# Mutating a minibinder against an ASCH domain-containing protein

Our target was an ASCH domain-containing protein from the Rhizobium/Agrobacterium group, possibly just one domain of it: MQNMIVADNHMASVENGTKTIAVRVGYCTVKPGPLEIRSASGCWPTTPVHVVSVQRKSISALSSDELSQSGFSNVNTLVKQLQPAHPCLSTDSDVTVINWKVAS

We began with this 82-residue minibinder: GALSEAEAARLVQRLRRRSSRRTLLRIYRRLVRALRRQNPRALRSARVRTDYSRDEIVQRMLLLFEGNAALRREFRRIVRAQ

Computed backbone of the complex, before any changes:
Amino acid sequence: MQNMIVADNHMASVENGTKTIAVRVGYCTVKPGPLEIRSASGCWPTTPVHVVSVQRKSISALSSDELSQSGFSNVNTLVKQLQPAHPCLSTDSDVTVINWKVAS
Amino acid sequence: GALSEAEAARLVQRLRRRSSRRTLLRIYRRLVRALRRQNPRALRSARVRTDYSRDEIVQRMLLLFEGNAALRREFRRIVRAQ
Repeated sequence: MQNMIVADNHMASVENGTKTIAVRVGYCTVKPGPLEIRSASGCWPTTPVHVVSVQRKSISALSSDELSQSGFSNVNTLVKQLQPAHPCLSTDSDVTVINWKVAS
Repeated sequence: GALSEAEAARLVQRLRRRSSRRTLLRIYRRLVRALRRQNPRALRSARVRTDYSRDEIVQRMLLLFEGNAALRREFRRIVRAQ
């Protein structure tokens, strides 16, 4: 089963279903189907989810719903969060948008 | 002082350039241990794997720092002691 790592501070939102989108800079190998979400530290229990779509788009094309479901209030906050690992990031940069639902 | 996420990321990149994989892994394990002390829900038996690449250790460090100023300060203390 494929897996994906998220920040520890987002794991509560993943577990309760309020975070259903992850945004990754560039290409991401995640495919539709079962996915295990793991915390970066490994200190949280893993959360099984079902990936319903994987889309490539620019950051500027993200909708307000996509931003909210990824756990960010606006695009500037998202860019600020991604920029430490990607210093050349701009709103024209390509991201992979991974959308899931919590497995029952 | 507080250490911002951007400042911590710059420090991680400097550390990455100047440290072996073994050193990066050791620091990462200390950060995970510190995070466990902060979080009563933390899994007691969660293992830090030894087979992470340098890039994966760096990615994991940056993710640990999201929303966790105390851990960023601990990181700075660890790096200064090197």

Let's look at the site. The target offered strand residues around I5 and R24, a loop running through A40, S41, C43 and W44, and helical patches at D8 and N9 and at Q81, P84 and A85. Structures and outcomes alike came from computational prediction, with nothing measured in an assay.

The binder's second helix and the loop after it lay against that target loop. Its third helix covered target I5, A7, A40, S41 and A85, while its first reached target Q81 and P84. Every mutation was in the binder, and each mutant was built on and compared with the best design so far, which I'll call the parent.

## A42L, L64S and E66T

With A42L, L64S and E66T, the binder was predicted to hold the target far less firmly. In the parent, A42 touched target C43, L64 covered target A40 and S41, and E66 hydrogen-bonded to target N9 and Q81. The shorter side chains at 64 and 66 may have lost their reach, but the mutant could not be placed reliably, and no single mutation could be blamed. The parent stayed.

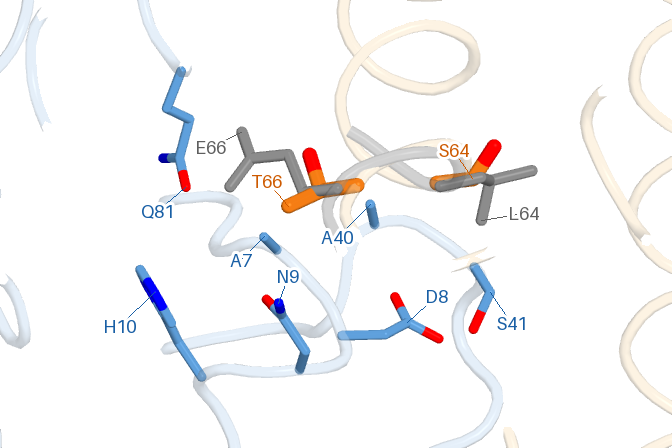
E66T and L64S, with old side chains in gray, new ones in orange, and target residues including N9, A40, S41 and Q81 in blue. In every panel, a dashed line is a polar contact in that particular model; the text follows the consensus of the predictions, so the two can differ.

## R41V

Next came R41V, and predicted affinity was roughly maintained. Valine gave up the arginine's salt bridge to target E15, and binder L43 lost its backbone hydrogen bond to target C43. Apparently neither was essential here. The mutation was not kept.

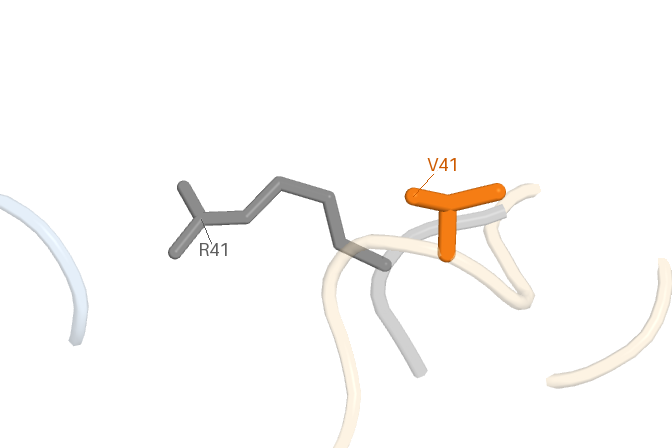
R41V, with the old binder laid onto the new pose and no target residue near enough to draw.

## R41K, L43G and E66D

When R41K, L43G and E66D were tried, modelled binding dropped. Two of these preserved charge but shortened side chains that had reached target E15 and Q81. Glycine removed the leucine lying on target C43, W44 and P45, and may have loosened the binder's loop. Without a dependable structure the cause remained open, and the parent stood.

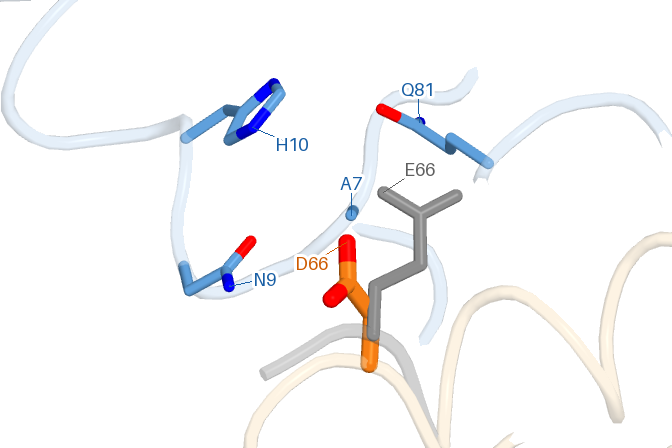
E66D beside target A7, N9, H10 and Q81.

## R36Y, L43I and R60F

Given R36Y, L43I and R60F, the mutant was expected to bind far more weakly than the parent, and was set aside. Binder R36 and L43 had both touched target C43, while R60 had rested on target I5 and hydrogen-bonded to the backbone of target A40. Phenylalanine's side chain cannot make that bond, which was one possible cost, though the mutant's placement was uncertain.

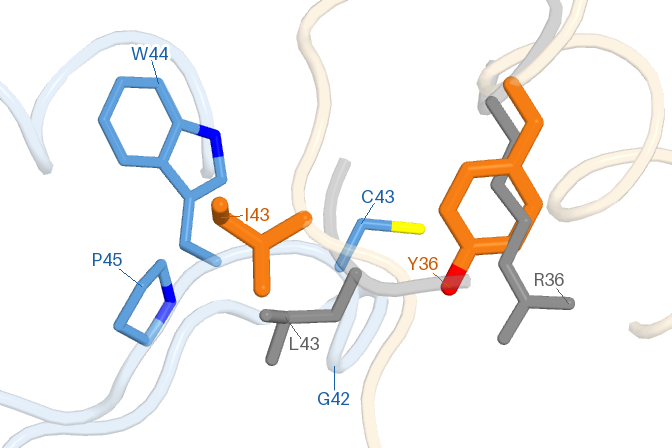
L43I and R36Y, laid onto the parent's pose, with target G42, C43, W44 and P45.

## R36N

Here's what R36N did: it lowered predicted affinity, so the parent remained. Asparagine still touched target C43, as arginine had, and the contacts did not explain the loss. Perhaps asparagine, a poor helix former, suited the second helix less well.

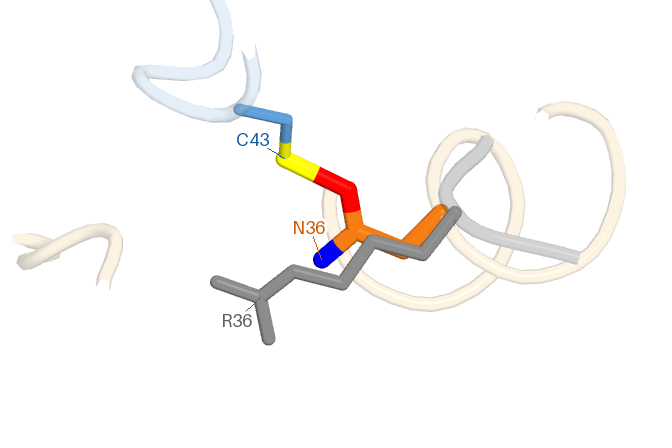
R36N next to target C43.

## A42G, R60K and L63V

With A42G, R60K and L63V, the modelled grip on the target was much weaker, and none was kept. Binder A42 had met target C43, while R60 and L63 had shared the surface around target I5 and A40. All three side chains shrank, plausibly thinning the packing, but there was no trustworthy pose to confirm it.

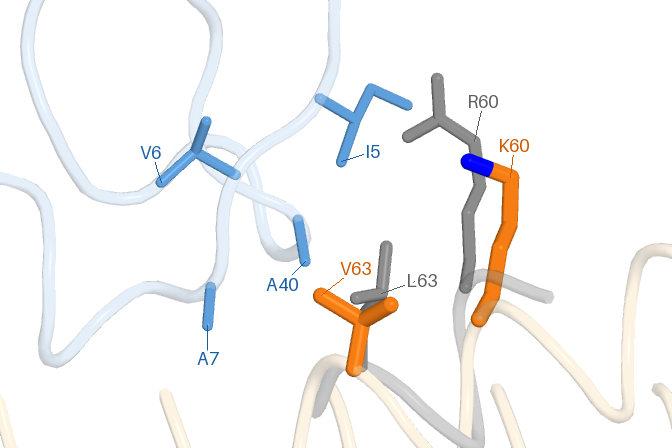
L63V and R60K against target I5, V6, A7 and A40.

## R36K

For R36K, computed affinity was about unchanged. Lysine kept the contact with target C43, although binder V32 came away from target S41. A long, positive, helix-friendly side chain seemed a better substitute for arginine than asparagine had been. The parent stayed.

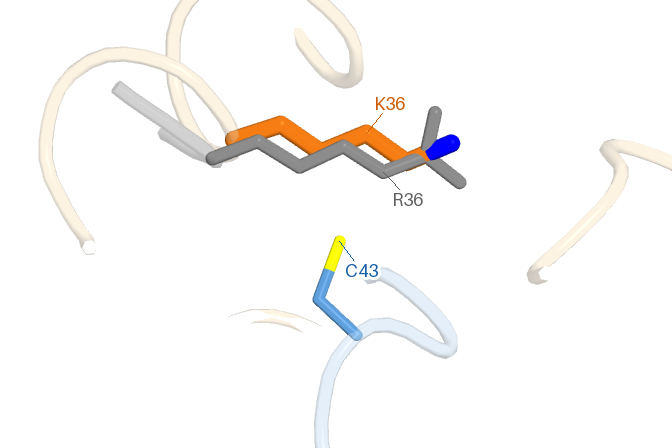
R36K next to target C43.

## L43N

L43N was tried alone, and binding held roughly steady in the model. The leucine's packing on target C43, W44 and P45 disappeared, along with its backbone hydrogen bond, and binder L62 left target A85. So a residue that looked well connected was apparently dispensable. The starting design remained the parent.

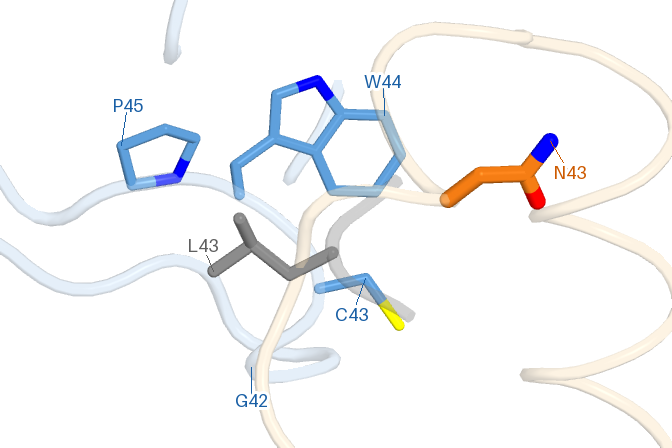
L43N with target G42, C43, W44 and P45.

## E5Y, A42V and A46N

Given E5Y, A42V and A46N, expected binding fell far short of the parent's. Binder E5 had hydrogen-bonded to target Q81, A42 had touched target C43, and A46 had only grazed target G42 and C43. Larger residues might have crowded the facing loops, but no convincing arrangement emerged to separate that from the loss of glutamate. The mutant was dropped.

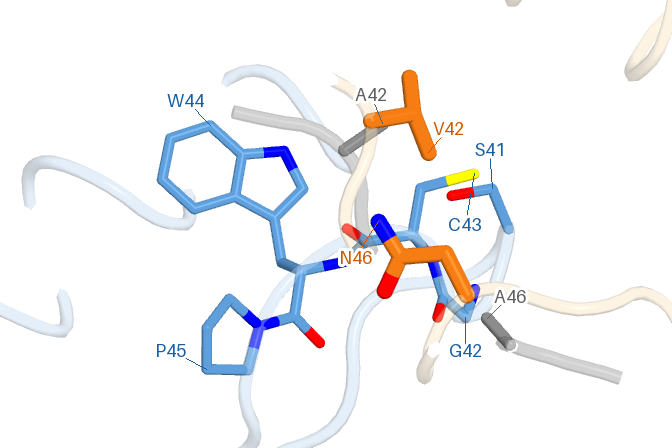
A46N and A42V, laid onto the parent's pose, along target S41 through P45.

## L43N and L64M

Here's what L43N and L64M did together: they raised predicted affinity greatly, making this the new parent. Asparagine traded the leucine's contacts for a light brush with target C43. Methionine lay on target A40 and S41, just as L64 had.

Since L43N alone had changed little, L64M was the likelier source of the gain, though the pair may have cooperated. Its partners were the same, so the contacts gave no explanation. A flexible, unbranched methionine may simply have fitted those small residues better.

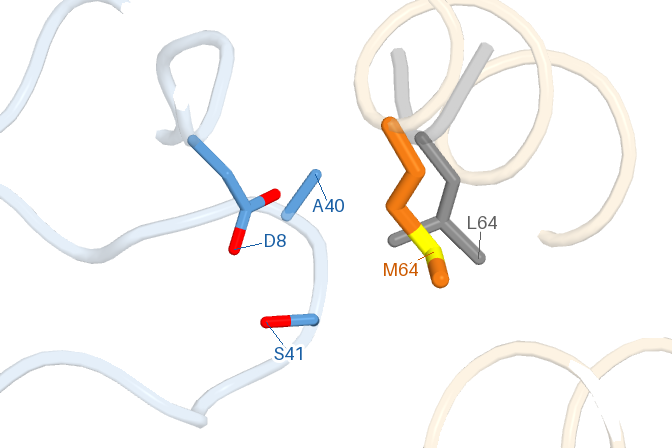
L64M near target D8, A40 and S41.

## L35Y

With L35Y, the binder was predicted to hold the target more firmly. On the second helix, tyrosine kept leucine's packing against target D8, S41 and C43 and added a hydrogen bond to target W44. A ring tipped with a hydroxyl plausibly suited this partly polar patch. Y35 joined N43 and M64 in the parent.

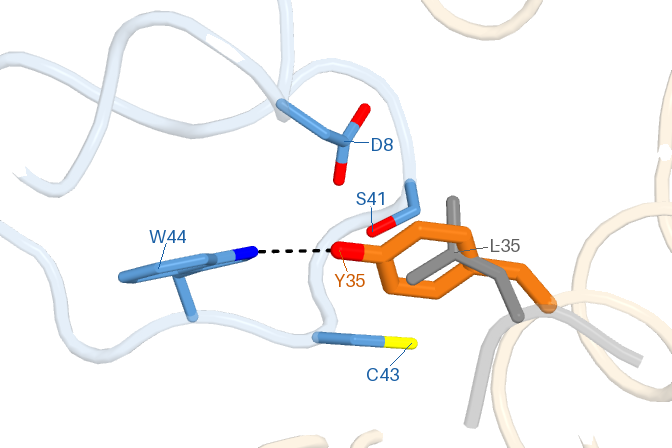
L35Y among target D8, S41, C43 and W44.

## E5F, L62R and M64Y

Next were E5F, L62R and M64Y, and predicted affinity worsened sharply. They removed a hydrogen-bond partner for target Q81, put a charge where leucine had met target A85, and swapped the methionine over target A40 and S41 for a rigid ring. Any of these could have hurt, and the complex was too uncertain to say which. The parent stood.

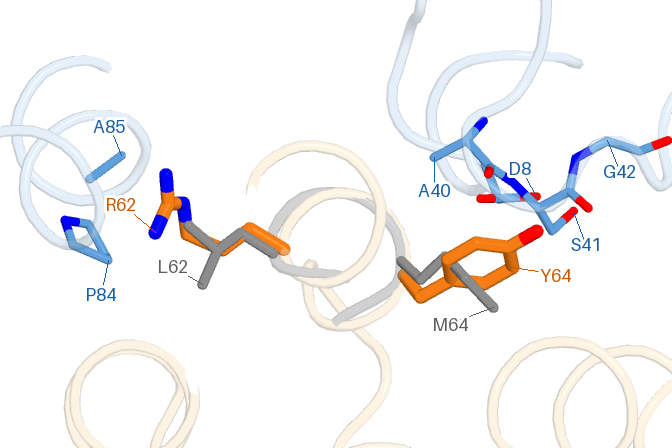
M64Y and L62R, laid onto the parent's pose, near target A40, S41, P84 and A85.

## R41F and L62A

When R41F and L62A were tried, binding fell in the model, and neither was kept. Binder R41 had paired with target E15 and leaned on target W44, while L62 had touched target A85. Neither replacement made a lasting contact. Losing the E15 and A85 contacts had been tolerated separately before, so the cost may have come from combined losses or from an exposed phenylalanine.

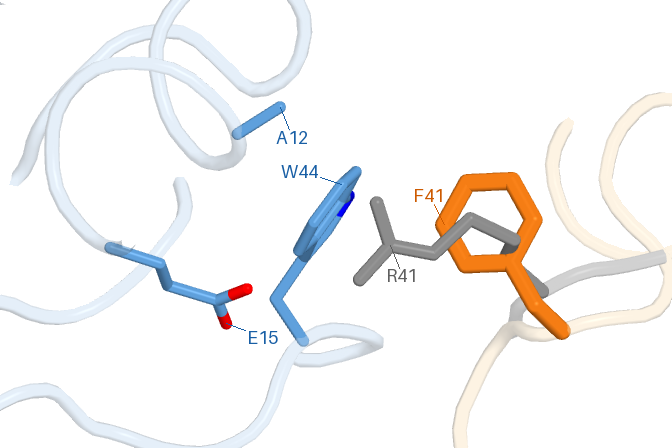
R41F with target A12, E15 and W44.

## R36K, S53P and Q59E

Given R36K, S53P and Q59E, the mutant was expected to surpass the parent in binding, and all three were carried forward. On the third helix, Q59 had scarcely reached target R24, whereas glutamate formed a salt bridge with it. Binder R60 gained a hydrogen bond to the backbone of target S39, and binder E66 regained one to target Q81. Binder L63 exchanged target A40 for V6, and binder L62 left target A85.

The new charge pair was an attractive explanation, but it was never isolated. K36 still touched target C43 and had been neutral earlier. Position 53 made no stable contact before or after, yet proline could have stiffened its loop.

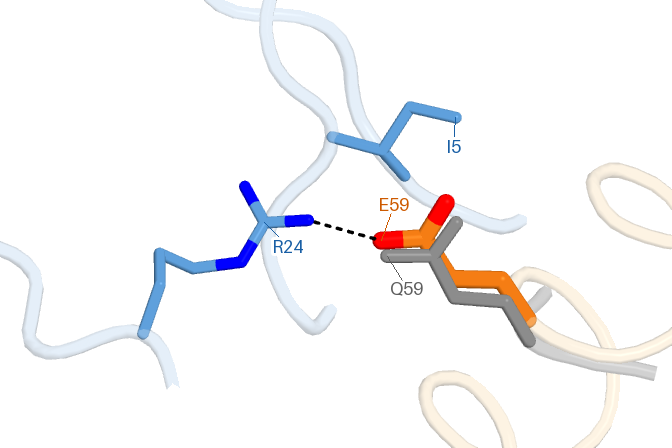
Q59E beside target I5 and R24.

## Y35A

With Y35A, the binder's computed hold was far weaker, so tyrosine stayed. Alanine still touched target W44 but lost the hydrogen bond and the packing on target D8, S41 and C43. The effect spread to the third helix, which lost its links to target R24, S39 and V6. Restored contacts with target E15 and A40 did not compensate. This suggested that the tyrosine helped seat the whole binder.

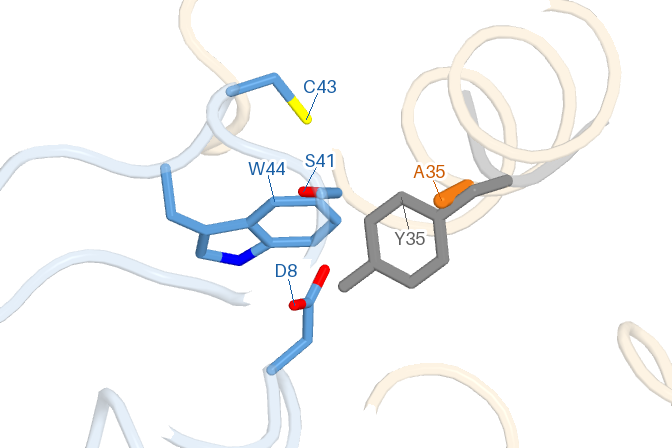
Y35A with target D8, S41, C43 and W44.

## Y35R and E59Q

For Y35R and E59Q, predicted affinity worsened greatly, and the parent was retained. Arginine formed a salt bridge with target D8 and kept touching target S41 and C43, but lost target W44. Glutamine gave up the bridge to target R24, and binder A42, R60 and L63 lost contacts with target W44, S39 and V6, respectively. The new salt bridge apparently could not repay these losses, though the two mutations' shares were unknown.

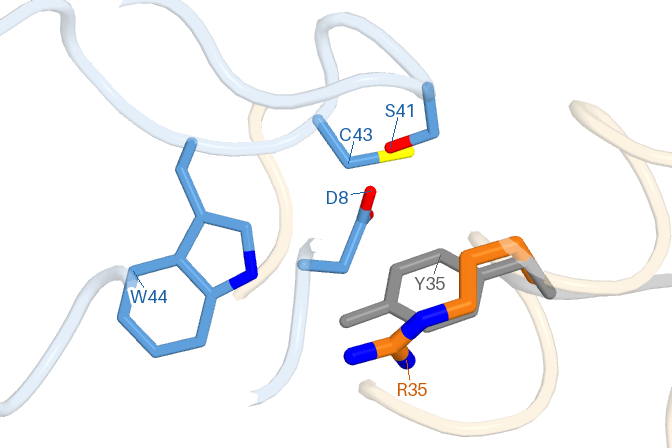
Y35R facing target D8, S41, C43 and W44.

## L35Y, R36K, L43N, S53P, Q59E and L64M together

The best design overall carried these six mutations. Its interface was confidently modelled, and it was predicted to bind far better than the start.

Here is its sequence: GALSEAEAARLVQRLRRRSSRRTLLRIYRRLVRAYKRQNPRANRSARVRTDYPRDEIVERMLLMFEGNAALRREFRRIVRAQ

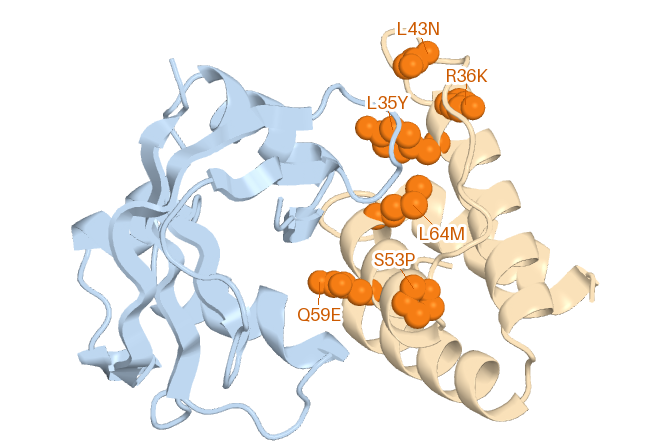
The whole final complex, with the target in pale blue, the binder in pale orange, and side chains that differ from the start as orange spheres.

So what did this target want from a binder? The predictions most clearly favored tyrosine at binder position 35, lying across target D8, S41 and C43 and hydrogen-bonding to target W44. With less direct evidence, they favored a flexible, hydrophobic methionine at 64 over target A40 and S41, and a negative charge at 59 opposite target R24. At binder position 36, arginine or lysine served better than asparagine, while 41 and 43 each tolerated a substitution that removed its contacts.

The predictions also supported keeping binder E5 and E66 as hydrogen-bond partners for target Q81, a small A42 beside the target loop, and binder R60 and L63 over target I5, although these were only ever mutated in groups. They argued against shrinking binder Y35 and, more tentatively, against arginine there or serine or tyrosine at 64.